Biochemist: The target is the Spo0A C-terminal domain-containing sporulation initiation protein from Eubacteriales. Its helices present aromatic and aliphatic side chains alongside charged ones. How does a binder cover the greasy surface while accommodating charges that prefer water?

The target sequence is: MVDPTVENKLRSLGLMGNYQGYHCLVYSVHLIQADDTYLDMATKRLYPEVARFFGMNPGAVDSAMRTAISLCCTRCQAQVSQMCEGKARPTVTEFLHGLVKQLAE

The starting minibinder, 63 residues long, is: SNANKSPAERLEQHKQIFIKMAKLMSSPKVYERAVQEFKEKKPKTVDELIAIFQKHKKKSEAE

Computed backbone of the complex, before any changes:
């Protein structure tokens, strides 16, 4: 598979596959691409489904993704800000929105 | 997008997502075992899909 993928984009933002939040973000993007209401209903739909998939609780999912996003902000602030409508420290949903949007371009 | 998707269509989409994630997260052995079981068992729900993936992930971790 040579899909120029959410995996490749996250690595370009300094995030590697050894972080739990990386896998949570990848799965989240796939869910949102299939059904964009996951993004609108993150607390009710996205986090519980990601949590179920990885055997985590939803709070742990939120924390893991926030940690991974913080790393991206630290390592690649300009790229993250550009992806997220100028926001230097995007929320999880803002980051996912920007990521999904950029992958659709 | 998700408008007017039947339960069967949603299940098929989840199957494709699970295959992608199994490939990303797993050794080739776990990926192959999980995909083979999906083909054999023909799970009817998302919960069944998750159970298959978790089973093979746990077996691989025990090995």
């Amino acid at each position: 598979m040579v899909d120029p993928t959410v995996e490749n984009k996250l690595r370009s933002l300094g995030l590697m596959g050894n972080y739990q939040g990386y896998h949570c973000l990848v799965y989240s993007v796939h869910l949102i691409q299939a059904d964009d209401t996951y993004l609108d209903m993150a607390t009710k739909r996205l986090y519980p489904e990601v949590a179920r998939f990885f055997g985590m609780n939803p709070g742990a999912v939120d924390s893991a993704m926030r940690t991974a996003i913080s790393l991206c902000c630290t390592r690649c602030q300009a790229q993250v800000s550009q992806m997220c409508e100028g926001k230097a420290r995007p929320t999880v949903t803002e980051f996912l929105h920007g990521l999904v949007k950029q992958l659709a371009e | 997008s998700n408008a007017n998707k039947s339960p069967a269509e949603r299940l098929e989409q989840h199957k494709q997502i699970f295959i992608k994630m199994a490939k990303l997260m797993s050794s080739p052995k776990v990926y192959e075992r999980a995909v083979q079981e999906f083909k054999e068992k023909k799970p009817k729900t998302v919960d069944e899909l998750i159970a298959i993936f978790q089973k093979h992930k746990k077996k691989s971790e025990a090995e």

Structural biologist: We can compare a series of mutants, each made from the running best. All the structures and effects are computed predictions, and none has been confirmed by experiment.

Biochemist: Take M to W at position 21.

Structural biologist: M21, in binder helix 1, rests against the target's V26, Y27 and F53. The substitution is a predicted loss, so methionine stays. The mutant cannot be placed reliably on the target, perhaps because a rigid indole does not fit where a flexible chain does.

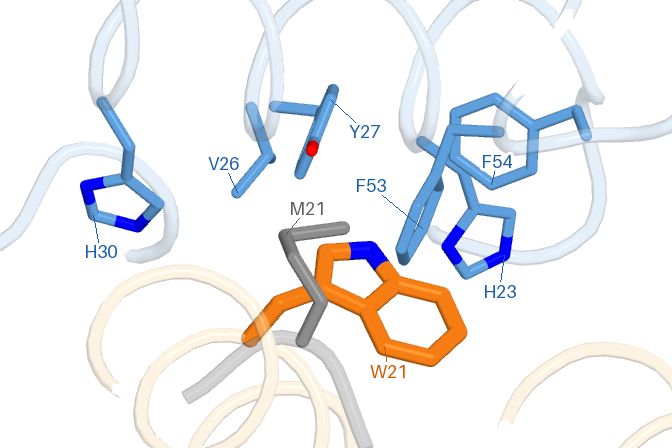
M to W at position 21, with the old side chain gray, the new one orange, and target residues including V26, Y27 and F53 blue. Here and below, any dashes link polar atoms that lie close in one sampled model; only those that persist from model to model count as bonds in the text.

Biochemist: What about I to T at position 17?

Structural biologist: I17, one turn earlier, meets target Y27, H30 and L31. Predicted affinity is lower. No dependable binding arrangement emerges, but threonine keeps the branching while adding polarity and losing bulk, which probably suits this patch poorly.

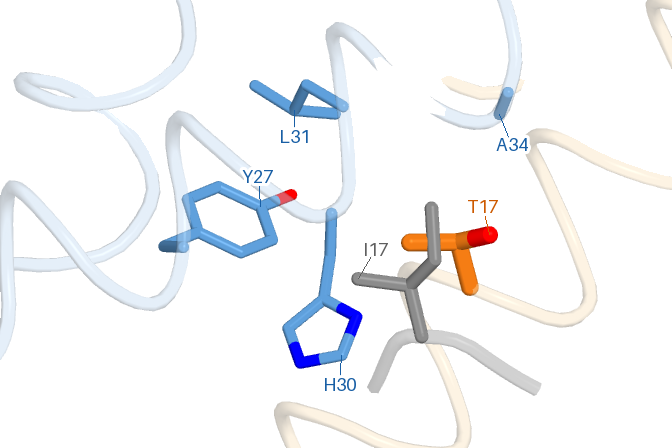
I to T at position 17, beside target Y27, H30 and L31.

Biochemist: And K to G at position 5?

Structural biologist: K5 lies in a binder loop and hydrogen-bonds to the backbone of target A34. The change is predicted to be neutral, and lysine stays. Glycine makes no lasting contact, suggesting that the bond contributes little.

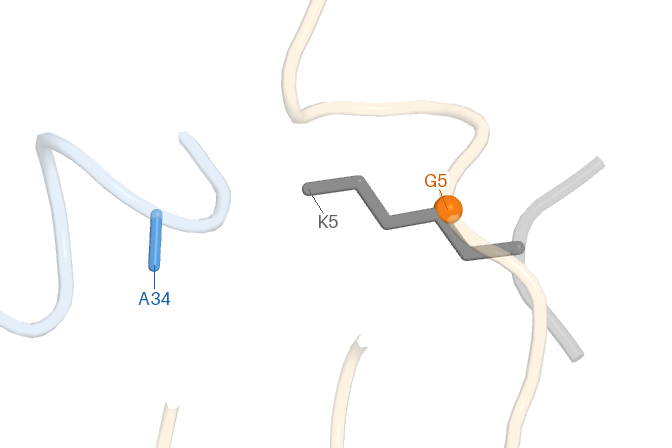
K to G at position 5, near target A34.

Biochemist: What does D to Q at position 47 do?

Structural biologist: D47, in binder helix 3, forms a salt bridge with target R52. Glutamine is predicted to diminish binding. The binder's placement becomes uncertain, plausibly because a neutral amide cannot replace the charge pairing.

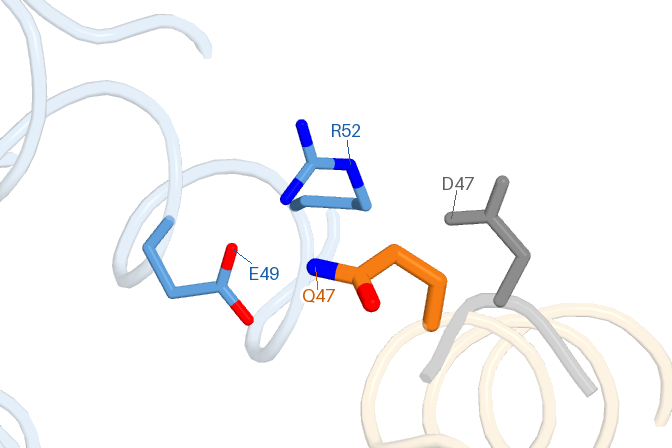
D to Q at position 47, with target E49 and R52.

Biochemist: How about S to T at position 6?

Structural biologist: S6 is a binder loop residue without a consistent target partner. Predicted affinity is essentially unchanged, so serine remains. Threonine finds no partner either, and its extra methyl group seems to matter little.

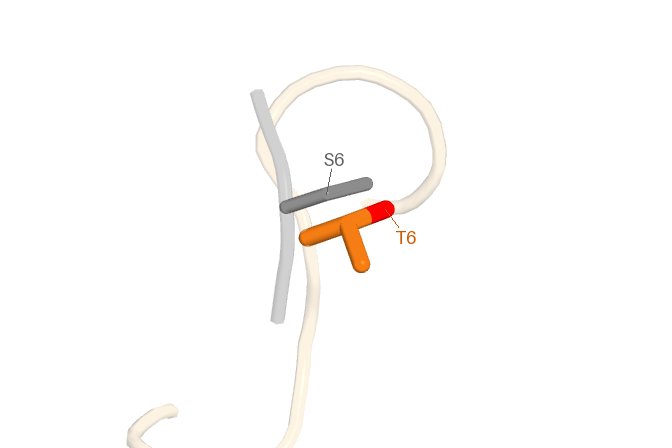
S to T at position 6, with no target residue close enough to show.

Biochemist: And A to T at position 34 of the binder?

Structural biologist: That alanine sits in helix 2 and makes no persistent contact with the target. The modelled interface improves, and this mutant becomes the running best. T34 also stays off the target, but binder Q54 gains a hydrogen bond to the backbone of target R52. The helices may settle differently, though the contacts do not establish why.

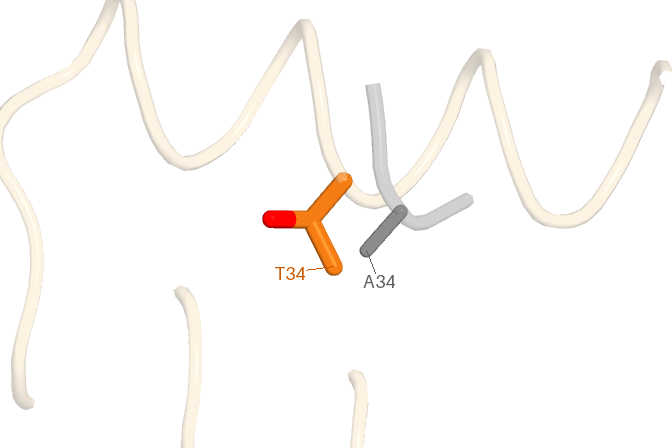
A to T at binder position 34, with no target residue within drawing range.

Biochemist: With T34 in place, what about L to V at position 24?

Structural biologist: L24, in binder helix 1, nestles among target E7, Y22, H23 and V26. Valine is predicted to be deleterious. Only the E7 contact survives, so the shorter branch probably lacks reach.

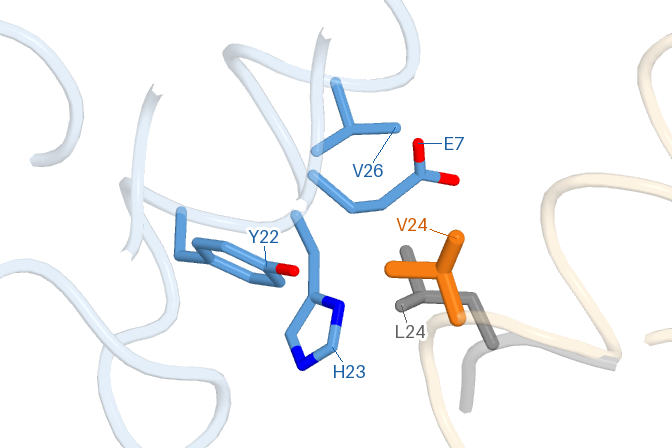
L to V at position 24, among target E7, Y22, H23 and V26.

Biochemist: Then L to F at position 24?

Structural biologist: Against leucine, with those same partners, this is a predicted loss. Phenylalanine reaches target E7, Y22 and H23 but misses V26. A flat ring apparently cannot fill the space as leucine's forked end does.

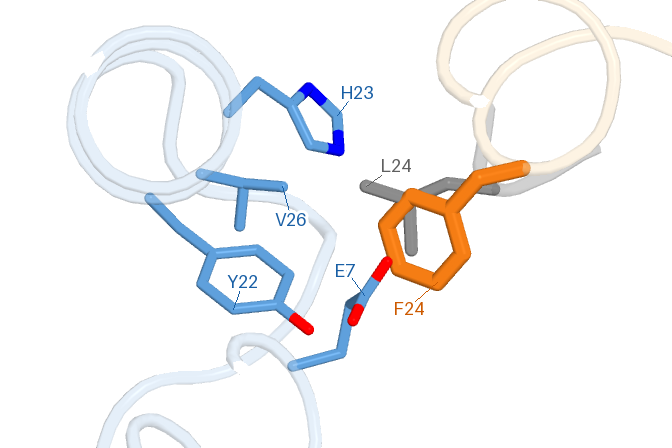
L to F at position 24, among target E7, Y22, H23 and V26.

Biochemist: And L to Y at position 24?

Structural biologist: The comparison is again with leucine in that niche, and the modelled interface deteriorates. Tyrosine holds no stable contact, although binder Q13 now meets target A34 and binder H14 meets target Y38. The ring and hydroxyl may be hard to accommodate. Leucine stays.

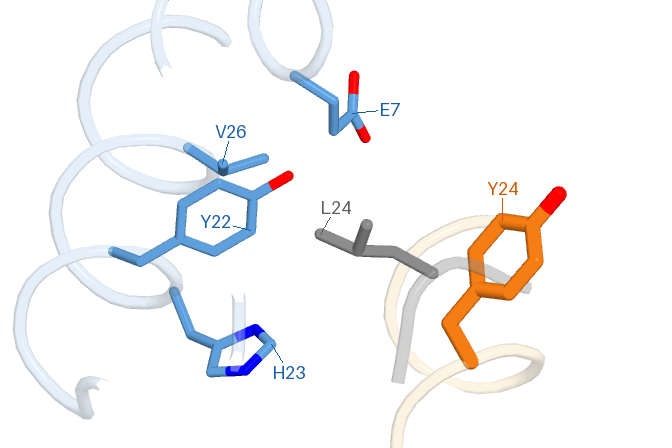
L to Y at position 24, with target E7, Y22, H23 and V26.

Biochemist: What happens with F to Y at position 53?

Structural biologist: The binder's F53, in helix 3, leans on the target's own F53. Predicted affinity is lower with tyrosine, which only grazes that ring. Binder F18 also loses target Y27, and binder L24 loses target Y22 and V26. The hydroxyl may disturb packing well beyond its own position.

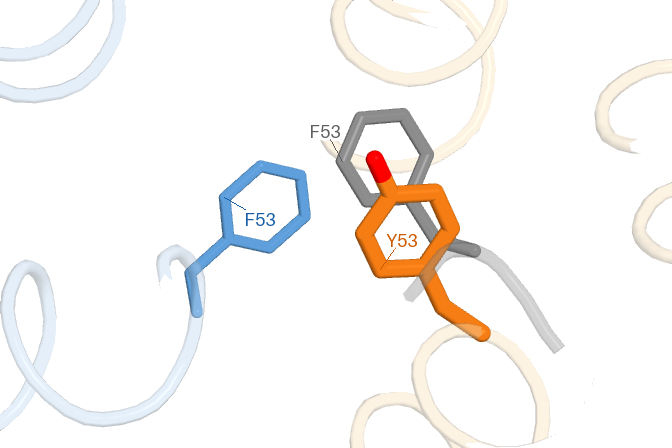
F to Y at binder position 53, opposite target F53.

Biochemist: How does I to L at position 17 fare?

Structural biologist: In the running best, binder I17 touches target Y27 and H30. Leucine is predicted to diminish binding, so isoleucine remains. Leucine keeps both partners and adds target L31, so the contacts do not explain the result. Taken with threonine, it suggests that both shape and hydrophobicity matter here.

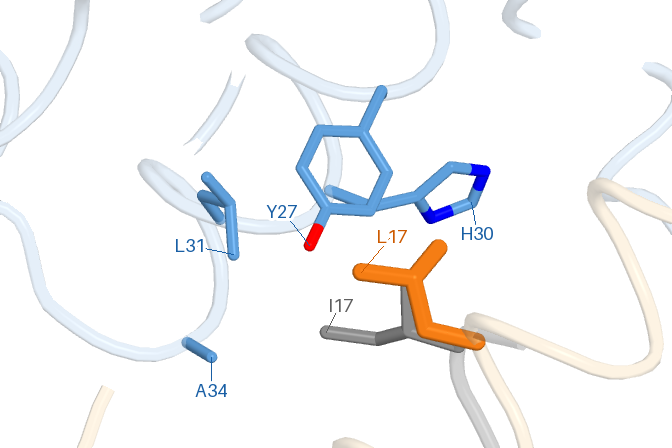
I to L at position 17, beside target Y27, H30 and L31.

Biochemist: What about H to R at position 14?

Structural biologist: H14, in binder helix 1, hydrogen-bonds to target E49 in the starting design, but in the running best it only brushes Y27, L31, Y38 and E49. Arginine brings a large predicted gain and is carried forward. It lies against target L31 and E49, hydrogen-bonds to Y38 and forms a salt bridge with E49. Its long stem and charged tip likely serve this mixed surface well enough to outweigh the nearby positive charge of target R52.

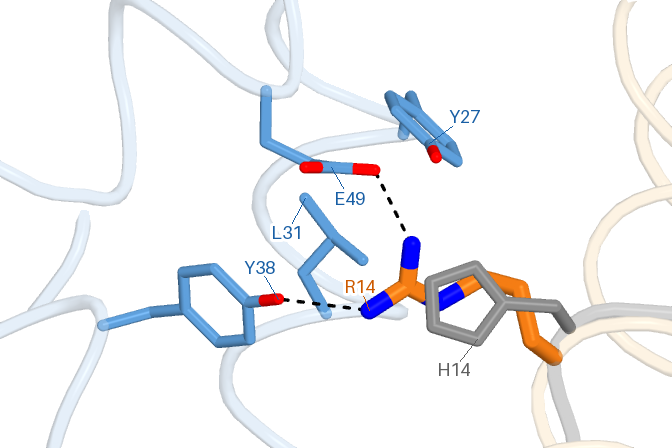
H to R at position 14, with target Y27, L31, Y38 and E49.

Biochemist: And K to T at position 23?

Structural biologist: K23, in binder helix 1, now lies against target M1 and V2. Predicted affinity is much lower with threonine, so lysine stays. Both contacts disappear, and binder R14 no longer nestles against target E49 or sits near R52. Lysine's reach may help seat the helix, and threonine is also a poorer helix former.

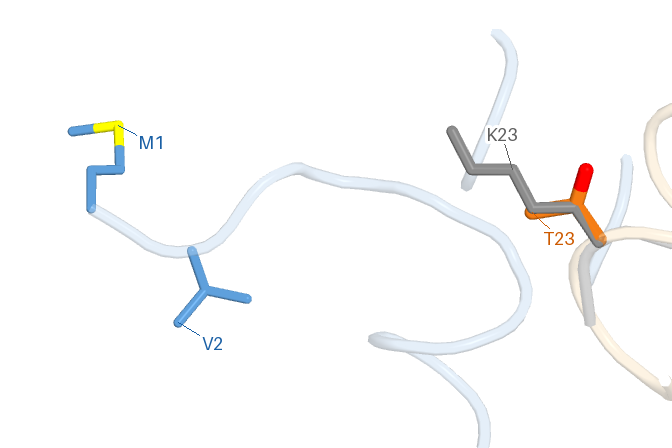
K to T at position 23, near target M1 and V2.

Biochemist: What does V to K at position 46 do?

Structural biologist: V46, in binder helix 3, skims target E49 and R52. The substitution is predicted to be deleterious. Lysine contacts E49 and forms a salt bridge with it, but approaches the positive R52, while binder R14 loses its close packing with E49. The new charge may simply compete for a partner already taken.

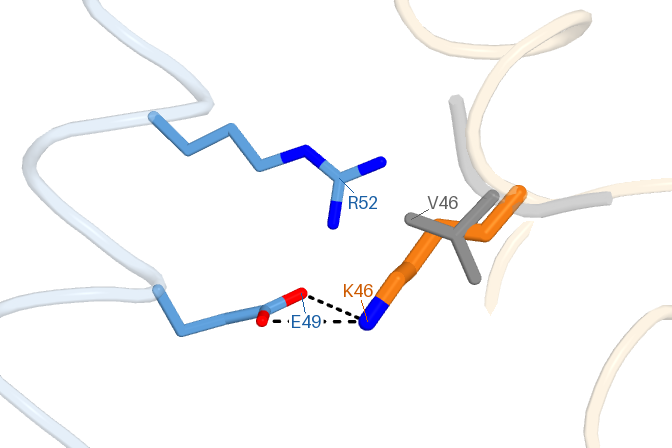
V to K at position 46, beside target E49 and R52.

Biochemist: How about D to R at position 47?

Structural biologist: Binder D47 still pairs with target R52. Reversing the charge gives a large predicted loss and leaves no trustworthy placement. Repulsion is the likely cause, and together with glutamine this argues for keeping the negative charge.

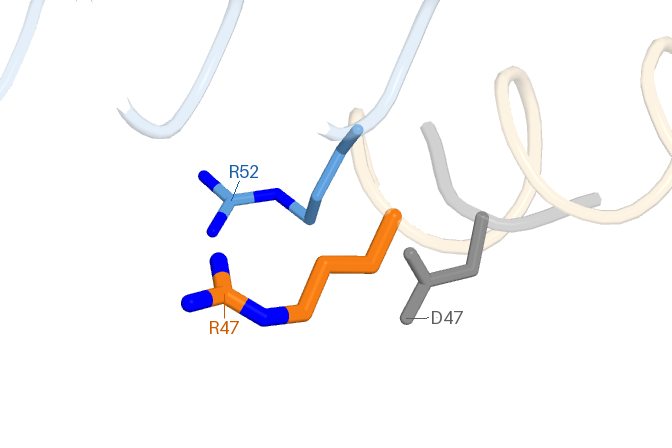
D to R at position 47, facing target R52.

Biochemist: And L to A at position 24?

Structural biologist: Binder L24 still spans target E7, Y22, H23 and V26. The modelled interface deteriorates sharply. Alanine makes only glancing contact with E7 and H23, probably leaving a gap. Neither the smaller nor the aromatic replacements appear to match leucine's fit.

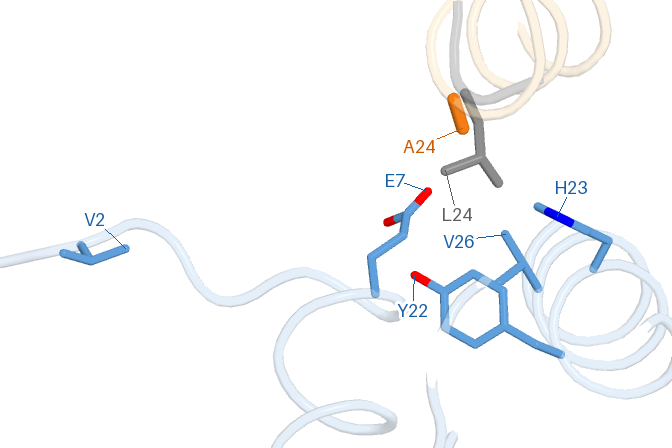
L to A at position 24, with target E7, Y22, H23 and V26.

Biochemist: What about F to I at position 18?

Structural biologist: F18, in binder helix 1, contacts target Y27 and F53. Isoleucine is predicted to boost binding and joins the running best. It retains only the F53 contact, so the contacts alone do not explain the gain. A smaller side chain might let its neighbours settle more comfortably.

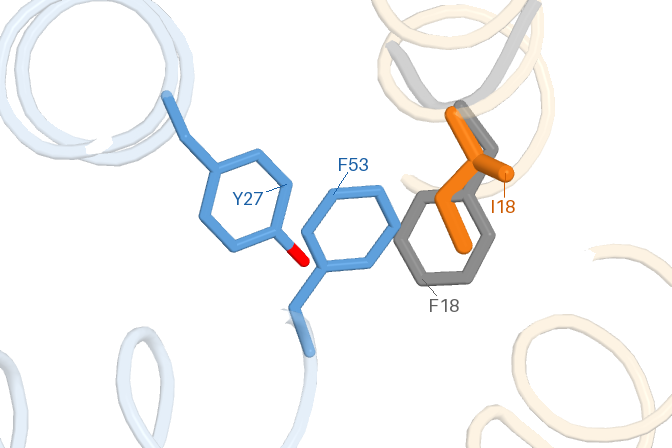
F to I at position 18, beside target Y27 and F53.

Biochemist: And R to L at position 14?

Structural biologist: Binder R14 touches target L31 and bonds with Y38 and E49. Predicted affinity is far lower with leucine, so arginine stays. The binder shifts, putting L14 against target Y27, H30, L31 and A34. Binder A3 and R10 pick up target A104 and Q33 respectively, and binder K5 trades its bond to target A34 for a salt bridge with D3. Meanwhile binder I17 loses target L31, and binder L24 loses target E7. Arginine's polar bonds probably fix the alignment in a way leucine cannot.

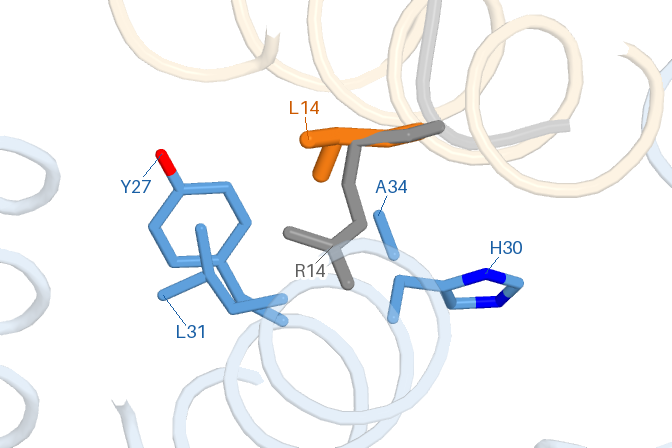
R to L at position 14, with the old binder overlaid on the new pose near target Y27, H30, L31 and A34.

Biochemist: Which design ranks highest overall?

Structural biologist: The one combining A to T at position 34, H to R at position 14 and F to I at position 18. It shows a large predicted gain over the start, and its interface is modelled with confidence.

Its sequence is: SNANKSPAERLEQRKQIIIKMAKLMSSPKVYERTVQEFKEKKPKTVDELIAIFQKHKKKSEAE

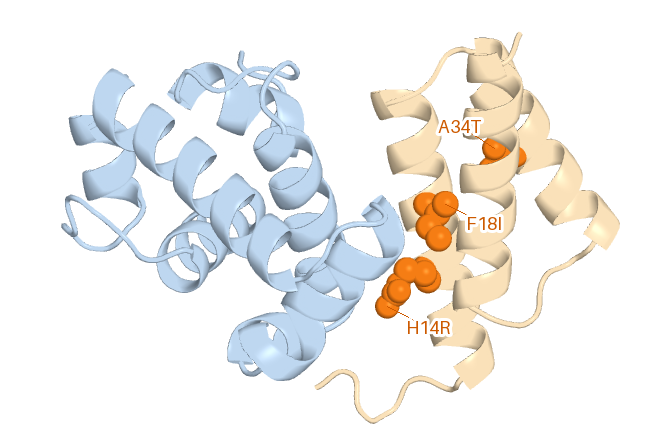
The whole final complex, with the target pale blue, the binder pale orange and side chains that differ from the start as orange spheres.

Biochemist: So what does this target want from a binder?

Structural biologist: The predictions favor a closely fitted hydrophobic face on binder helix 1. I17 covers target Y27, H30 and L31, I18 meets target F53, and flexible M21 spans target H23, V26, Y27 and F53. Binder L24 fits against target E7, H23 and V26, while helix 3 sets a phenylalanine against target F53. Binder M25, I50 and Q54 also line the interface, though no mutant tests them.

Around that face, the predictions favor arginine at binder position 14 for target E49 and Y38, aspartate at 47 for target R52, and lysine at 23, with threonine at 34 apparently helping indirectly. Loop positions 5 and 6 tolerate the substitutions tried. In the binder, the predictions argue against tryptophan at 21, threonine or leucine at 17, smaller or aromatic residues at 24, tyrosine at 53, threonine at 23, lysine at 46, and giving up the complementary charges at 14 and 47.